# Shaping a nanobody against a Kazal-like domain

The target is a Kazal-like domain-containing protein from Nematostella vectensis.

Target sequence: MPITDSSSNSPCATKVCTSPPHSVCKPVGGVPKCVCPSSCPSFRAVKCGSDGVLYDNQCKMEQAACVKNMTITETPRKSCTG

Starting nanobody, numbered sequentially along the chain: QVQLQESGGGLVQAGGSLRLSCAASGRTISTDFLGWYRQAPGKERELVATITREGGAYYADSVRGRFTIARDNAKNTVYLQMNSLNPEDTAVYYCNAERGGRDYYTSEHYWGQGTQVTVSS

Backbone model:
Amino acid sequence: MPITDSSSNSPCATKVCTSPPHSVCKPVGGVPKCVCPSSCPSFRAVKCGSDGVLYDNQCKMEQAACVKNMTITETPRKSCTG
Amino acid sequence: QVQLQESGGGLVQAGGSLRLSCAASGRTISTDFLGWYRQAPGKERELVATITREGGAYYADSVRGRFTIARDNAKNTVYLQMNSLNPEDTAVYYCNAERGGRDYYTSEHYWGQGTQVTVSS
């Protein structure tokens, strides 16, 4: 039987993910790994990131920060028109 | 298919609190994004709060710090704790479960019937 989730006696029970930003622990082959969120809710509440990118919502901005392994903070919308 | 049923709405004085509940049946919602939306008369339905399957919560600016979304996967239920209510919070509140998709239009959305919240001054 494969080990299938982190909600019980999984390898992630004691793992705290601090890098990349916004990463979550997921068992990969039975080993705790910090992975980026694979999906976000679809609501639209546009955020301008400090990287100059418009994101559909804060979850998407945090996902991007994780994937890029960088801090992205909200900035005024005008910073993203450019 | 999932059926969503809200409860906990009602009439409350400004400054008061209410707790909304939304019970799901027909399937488990443990892998869904869950949310609360509201619609006041003559206005478009707007996001109030949403929560990921991992428990990350996102709030509309107008409710941040006053409302708290929580999920209880064991009870197949999502909650909205509403504190410091004001008359502008008056609306029908709808529970939402969102499954799949890359954007709003490709995701499956399931809605409850709504529960009225009325905040009097």

All structures and binding outcomes here are computed predictions, not measurements.

## CDR1 and CDR2 at the target's S39 to F43 loop

Mutant 1 changes the binder's F to L at position 33 and T to P at position 50. Predicted affinity is severely compromised. Originally, binder F33 rests against target S39, C40 and P41, and binder T50 against target P41 and F43. With both replaced, the nanobody cannot be placed reliably, and either edit could be responsible.

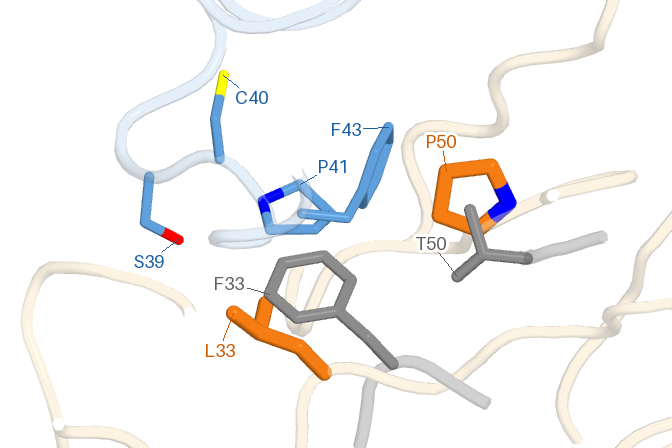
F to L at position 33 and T to P at position 50, with old side chains gray, new ones orange and target S39, C40, P41 and F43 blue. In every panel, a dashed line is a polar contact in that particular model; a bond that most other predictions lack is treated as absent in the text.

Mutant 2 changes T to S at position 28 and T to V at position 50. The pair reads as a gain for predicted binding. Position 28 makes no lasting contact before or after, while V50 keeps threonine's contacts with target P41 and F43. Trading a hydroxyl for a methyl plausibly suits these nonpolar rings, although the edits are not tested separately. This mutant becomes the working design.

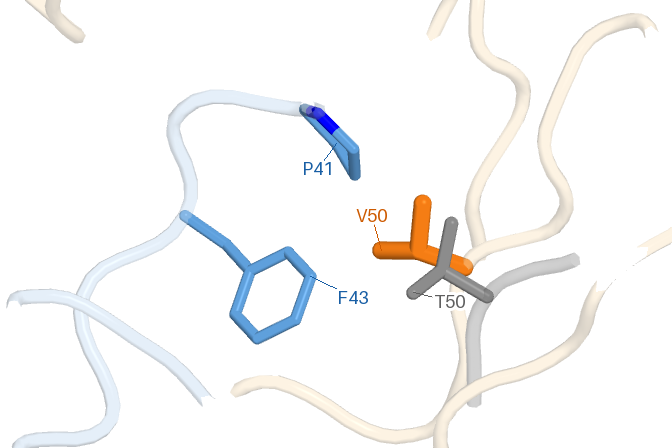
T to V at position 50, beside target P41 and F43.

Mutant 3 changes V to L at position 50 and Y to W at position 58. Together they greatly weaken modelled binding. In the working design, binder Y58 lies against target F43, Q58 and C59 and hydrogen-bonds to target E62, bridging the loop and a helix. The mutant has no dependable binding pose, perhaps because both larger residues compete for space near target F43.

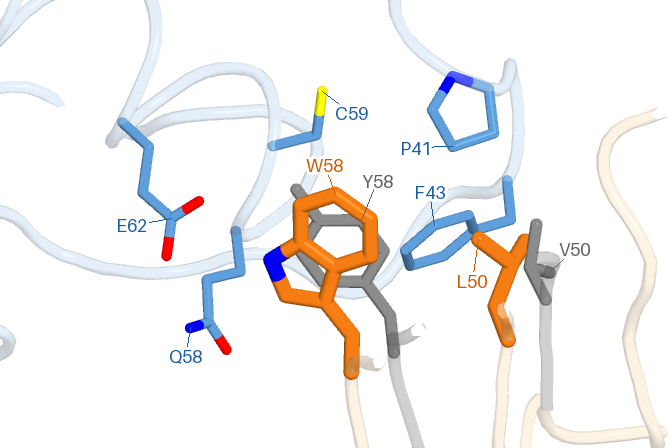
V to L at position 50 and Y to W at position 58, near target P41, F43 and E62.

Mutant 4 changes F to W at position 33 and Y to T at position 58. Expected affinity falls steeply. One edit enlarges the ring against the target loop, while the other removes the ring that reaches the helix. No convincing complex forms, and their effects cannot be separated.

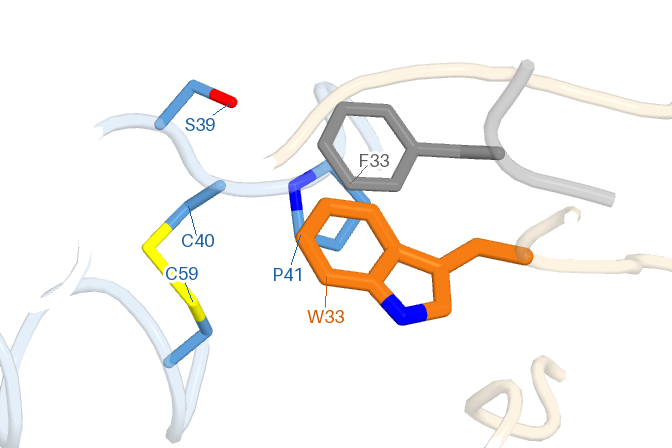
F to W at position 33, with target S39, C40, P41 and C59.

Mutant 5 changes only F to M at position 33. This amounts to a large loss for predicted binding. Methionine still meets target C40 and P41 but no longer S39. A flat, rigid ring apparently covers this stretch better than a flexible chain, even a hydrophobic one.

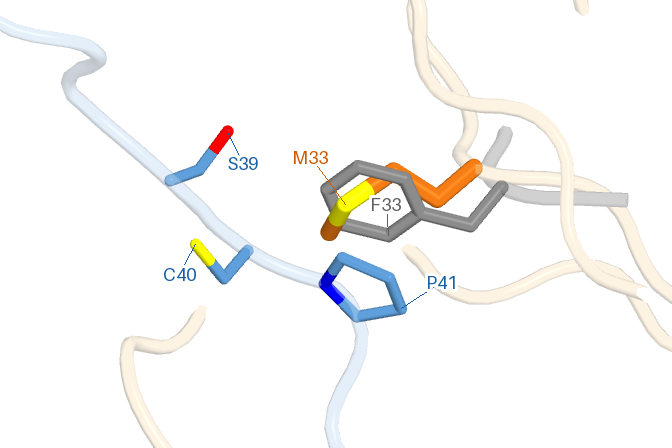
F to M at position 33, against target S39, C40 and P41.

## The target's helix and the loop around S42

Mutant 6 changes Y to L at position 58 and E to D at position 98. The pair sharply weakens computed binding. In the working design, binder E98 touches target P41 and hydrogen-bonds to both the backbone and side chain of target S42. Aspartate keeps the charge but may fall short, and leucine has no hydroxyl for target E62. The mutant's placement is too uncertain to confirm either idea.

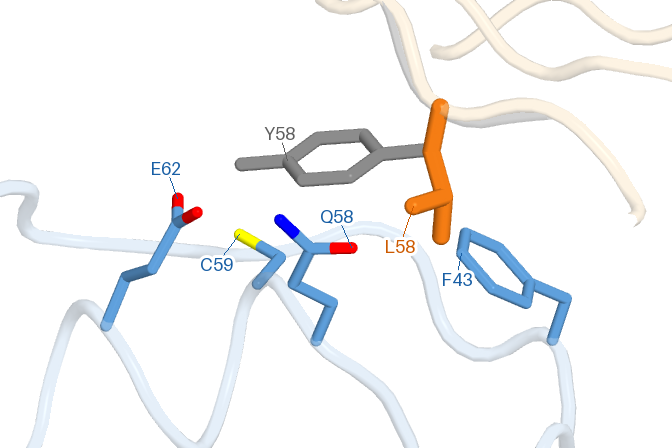
Y to L at position 58, overlaid on the earlier pose with target F43, Q58, C59 and E62.

Mutant 7 changes V to L at position 50 alone. Predicted affinity is reduced. Leucine meets target P41 and F43 just as valine does, so the contacts do not explain the result. The compact, beta-branched valine may simply fit better.

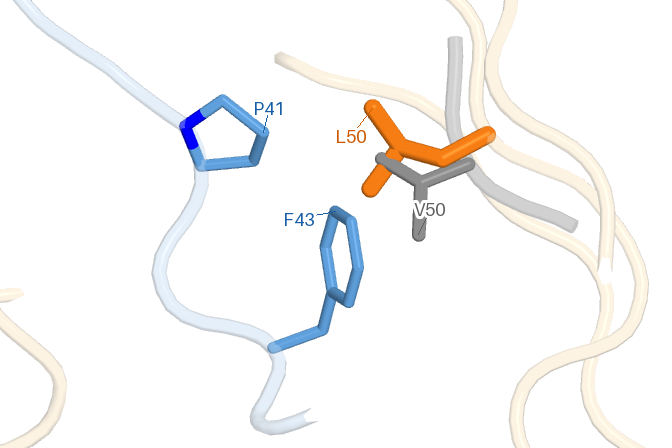
V to L at position 50, beside target P41 and F43.

Mutant 8 changes Y to W at position 58 alone. It counts as a heavy loss for modelled binding. No reliable pose remains, so this edit would suffice to explain mutant 3. Tryptophan is aromatic but probably cannot reproduce tyrosine's fit against target F43 and its bond to E62.

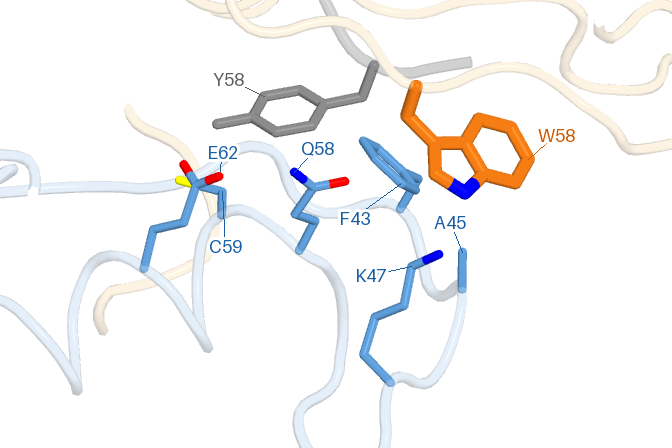
Y to W at position 58, among target F43, K47, Q58, C59 and E62.

Mutant 9 changes V to I at position 50 and E to D at position 98. These edits are predicted to weaken binding greatly. Isoleucine adds bulk where valine meets target P41 and F43, and aspartate shortens the reach toward target S42. Without a well-defined complex, neither can be singled out.

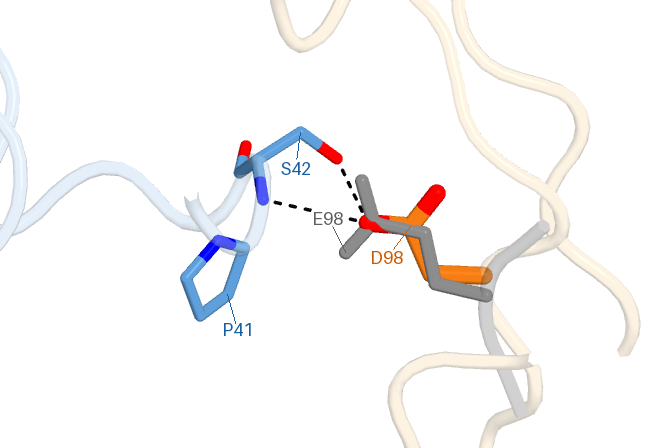
E to D at position 98, beside target P41 and S42.

Mutant 10 changes Y to K at position 58 and E to H at position 98. Computed affinity is badly compromised. The hydrogen-bond partners of target E62 and S42 are both replaced, and the nanobody finds no clear seat, although lysine could in principle pair with E62.

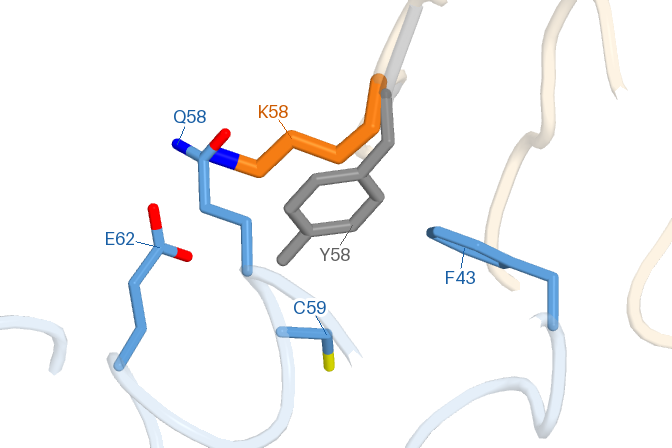
Y to K at position 58, overlaid on the earlier pose with target F43, Q58, C59 and E62.

Mutant 11 changes Y to H at position 58. The result is a major loss for predicted binding. The pose becomes uncertain, suggesting that histidine's smaller ring cannot both cover target F43 and reach target E62.

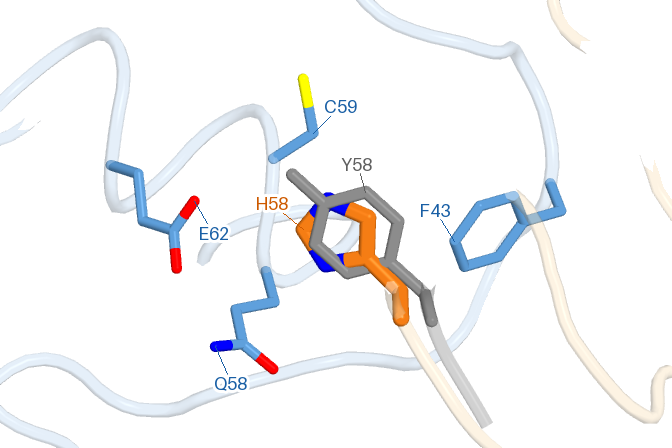
Y to H at position 58, with target F43, Q58, C59 and E62.

Mutant 12 changes Y to R at position 58. This strongly weakens modelled binding. Arginine might form a salt bridge with target E62, yet no trustworthy complex emerges. Complementary charge seems a poor substitute for tyrosine's shape.

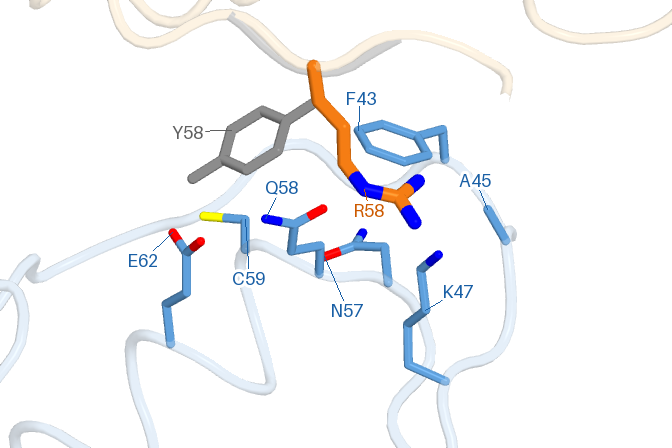
Y to R at position 58, overlaid on the earlier pose with target F43, K47, Q58, C59 and E62.

Mutant 13 changes V to I at position 50 and Y to V at position 58. Expected affinity is far lower. Valine lacks the ring and hydroxyl that engage the target helix, and isoleucine may crowd target P41 and F43. The pose is unresolved, and the working design remains mutant 2.

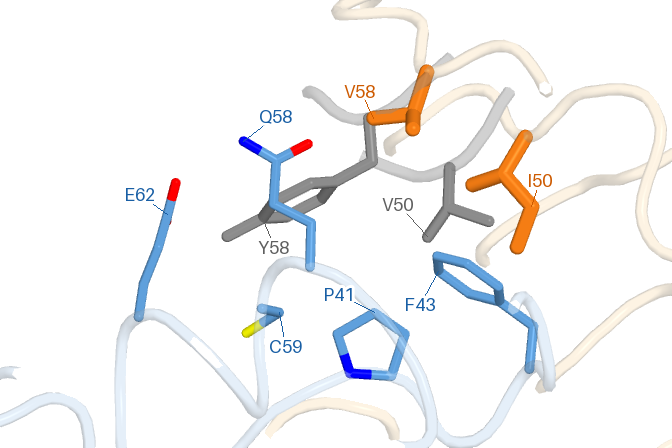
V to I at position 50 and Y to V at position 58, near target P41, F43 and E62.

## The rim and center of the interface

Mutant 14 changes G to K at position 100 and D to P at position 103, both in CDR3. The pair is a gain for predicted binding. Where glycine has no stable contact, K100 hydrogen-bonds to the backbone of target C40. Binder D103 only grazes target S42, and P103 gives up that contact. The new bond may help, as may a CDR3 stiffened by proline. Both edits enter the working design.

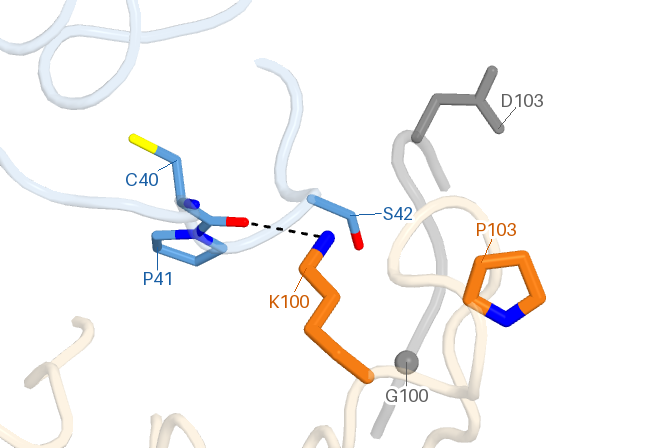
G to K at position 100 and D to P at position 103, near target C40, P41 and S42.

Mutant 15 changes F to Y at position 33 and S to T at position 107. The edits weaken computed binding. Binder Y33 stays against target C40 and P41 and hydrogen-bonds to S39, but binder K100 loses its bond to target C40. Position 107 brushes target S42 either way. An added hydrogen bond need not pay off when another disappears, although neither edit is isolated here.

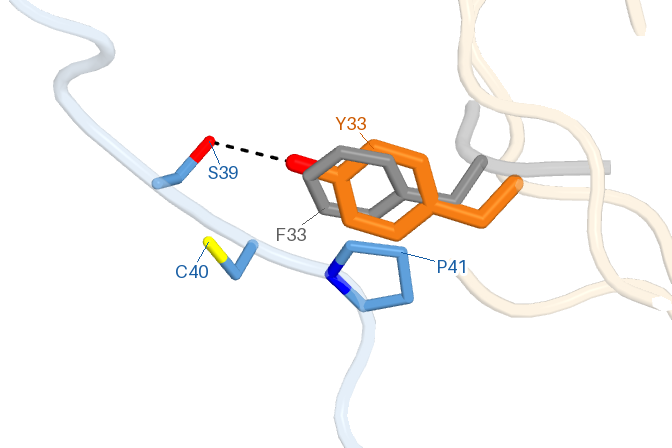
F to Y at position 33, against target S39, C40 and P41.

Mutant 16 changes Y to H at position 58 and S to P at position 107. Predicted affinity drops sharply. Binder H58 still touches target F43, Q58 and C59 but loses E62 altogether. Binder P107 sits more firmly against target S42, yet the pose shifts and binder K100 no longer bonds to target C40. The damage is consistent with the histidine edit in mutant 11.

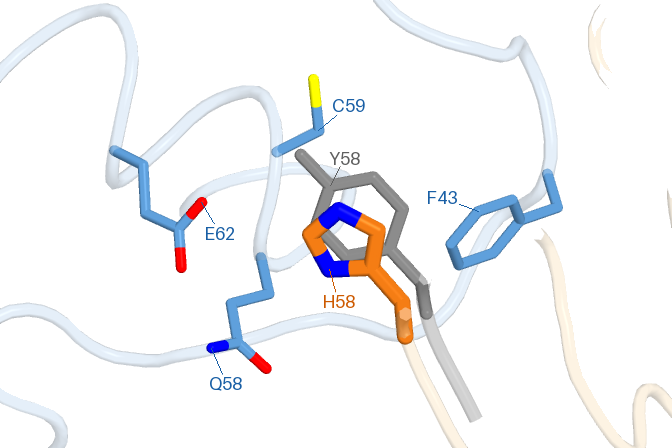
Y to H at position 58, with target F43, Q58, C59 and E62.

Mutant 17 changes G to V at position 56. It registers as a gain for modelled binding. Glycine makes no persistent contact, whereas valine lightly touches target V24. So faint a contact hardly explains the gain, and valine may also restrain CDR2. The edit joins the working design.

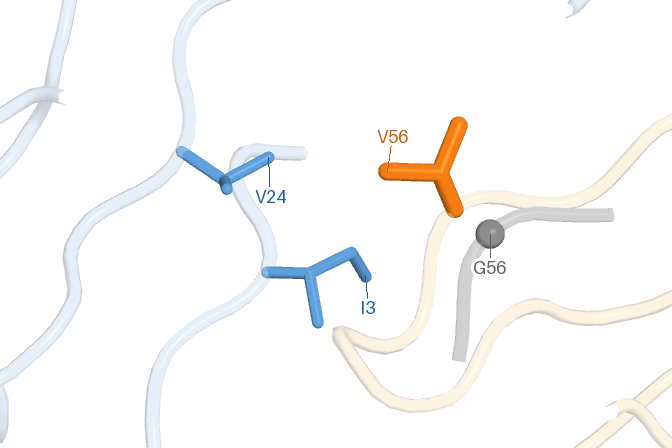
G to V at position 56, with target I3 and V24.

Mutant 18 changes Y to P at position 58 and E to R at position 98. The pair is expected to weaken binding severely. Proline removes the ring facing the target helix, while arginine puts a longer, oppositely charged side chain where glutamate bonds to target S42. No credible pose results, and neither edit is kept.

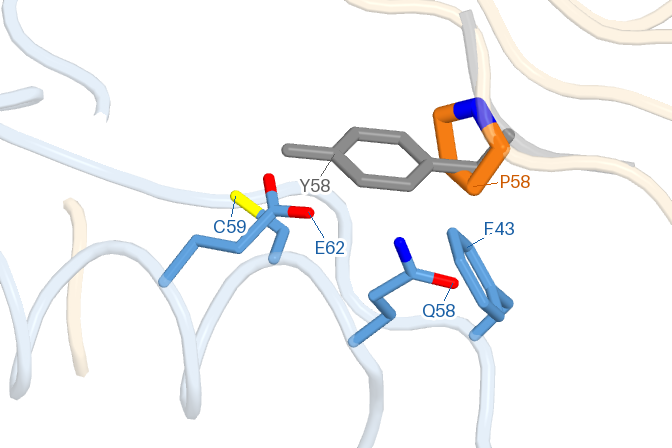
Y to P at position 58, overlaid on the earlier pose with target F43, Q58, C59 and E62.

## The whole interface

The best design is mutant 17, which carries T to S at position 28, T to V at position 50, G to V at position 56, G to K at position 100 and D to P at position 103. It is predicted to bind far better than the starting nanobody, with moderate confidence in its interface.

Final sequence: QVQLQESGGGLVQAGGSLRLSCAASGRSISTDFLGWYRQAPGKERELVAVITREGVAYYADSVRGRFTIARDNAKNTVYLQMNSLNPEDTAVYYCNAERKGRPYYTSEHYWGQGTQVTVSS

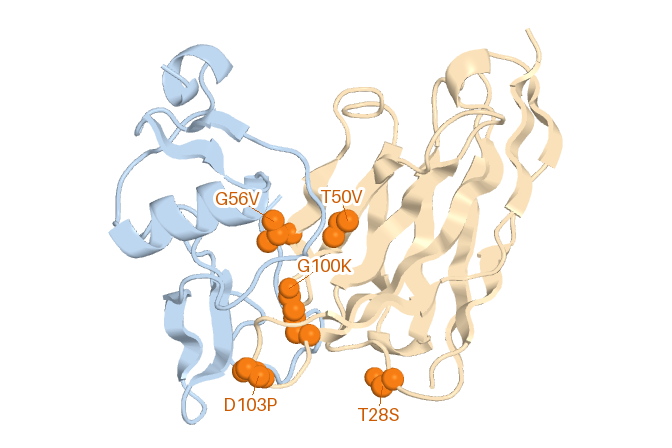
The final complex, with the target pale blue, the binder pale orange and side chains that differ from the start as orange spheres.

The predictions favor a binder that wraps the target's S39 to F43 loop in closely fitting nonpolar side chains: a phenyl ring at position 33, a compact valine at 50, and framework L47 against target F43. They strongly favor tyrosine at 58, whose ring spans loop and helix while its hydroxyl can reach target E62.

Polar contacts surround this core. Binder E98 and H109 bond to target S42, binder R53 to target S39, and binder K100, introduced alongside P103, to the backbone of target C40. Keeping glutamate at 98 looks prudent, although it is never edited alone. At the rim, valine is preferred to glycine at 56.

The predictions argue against methionine at 33, leucine at 50, any tested replacement for binder Y58, and edits that add one contact at the cost of an existing hydrogen bond.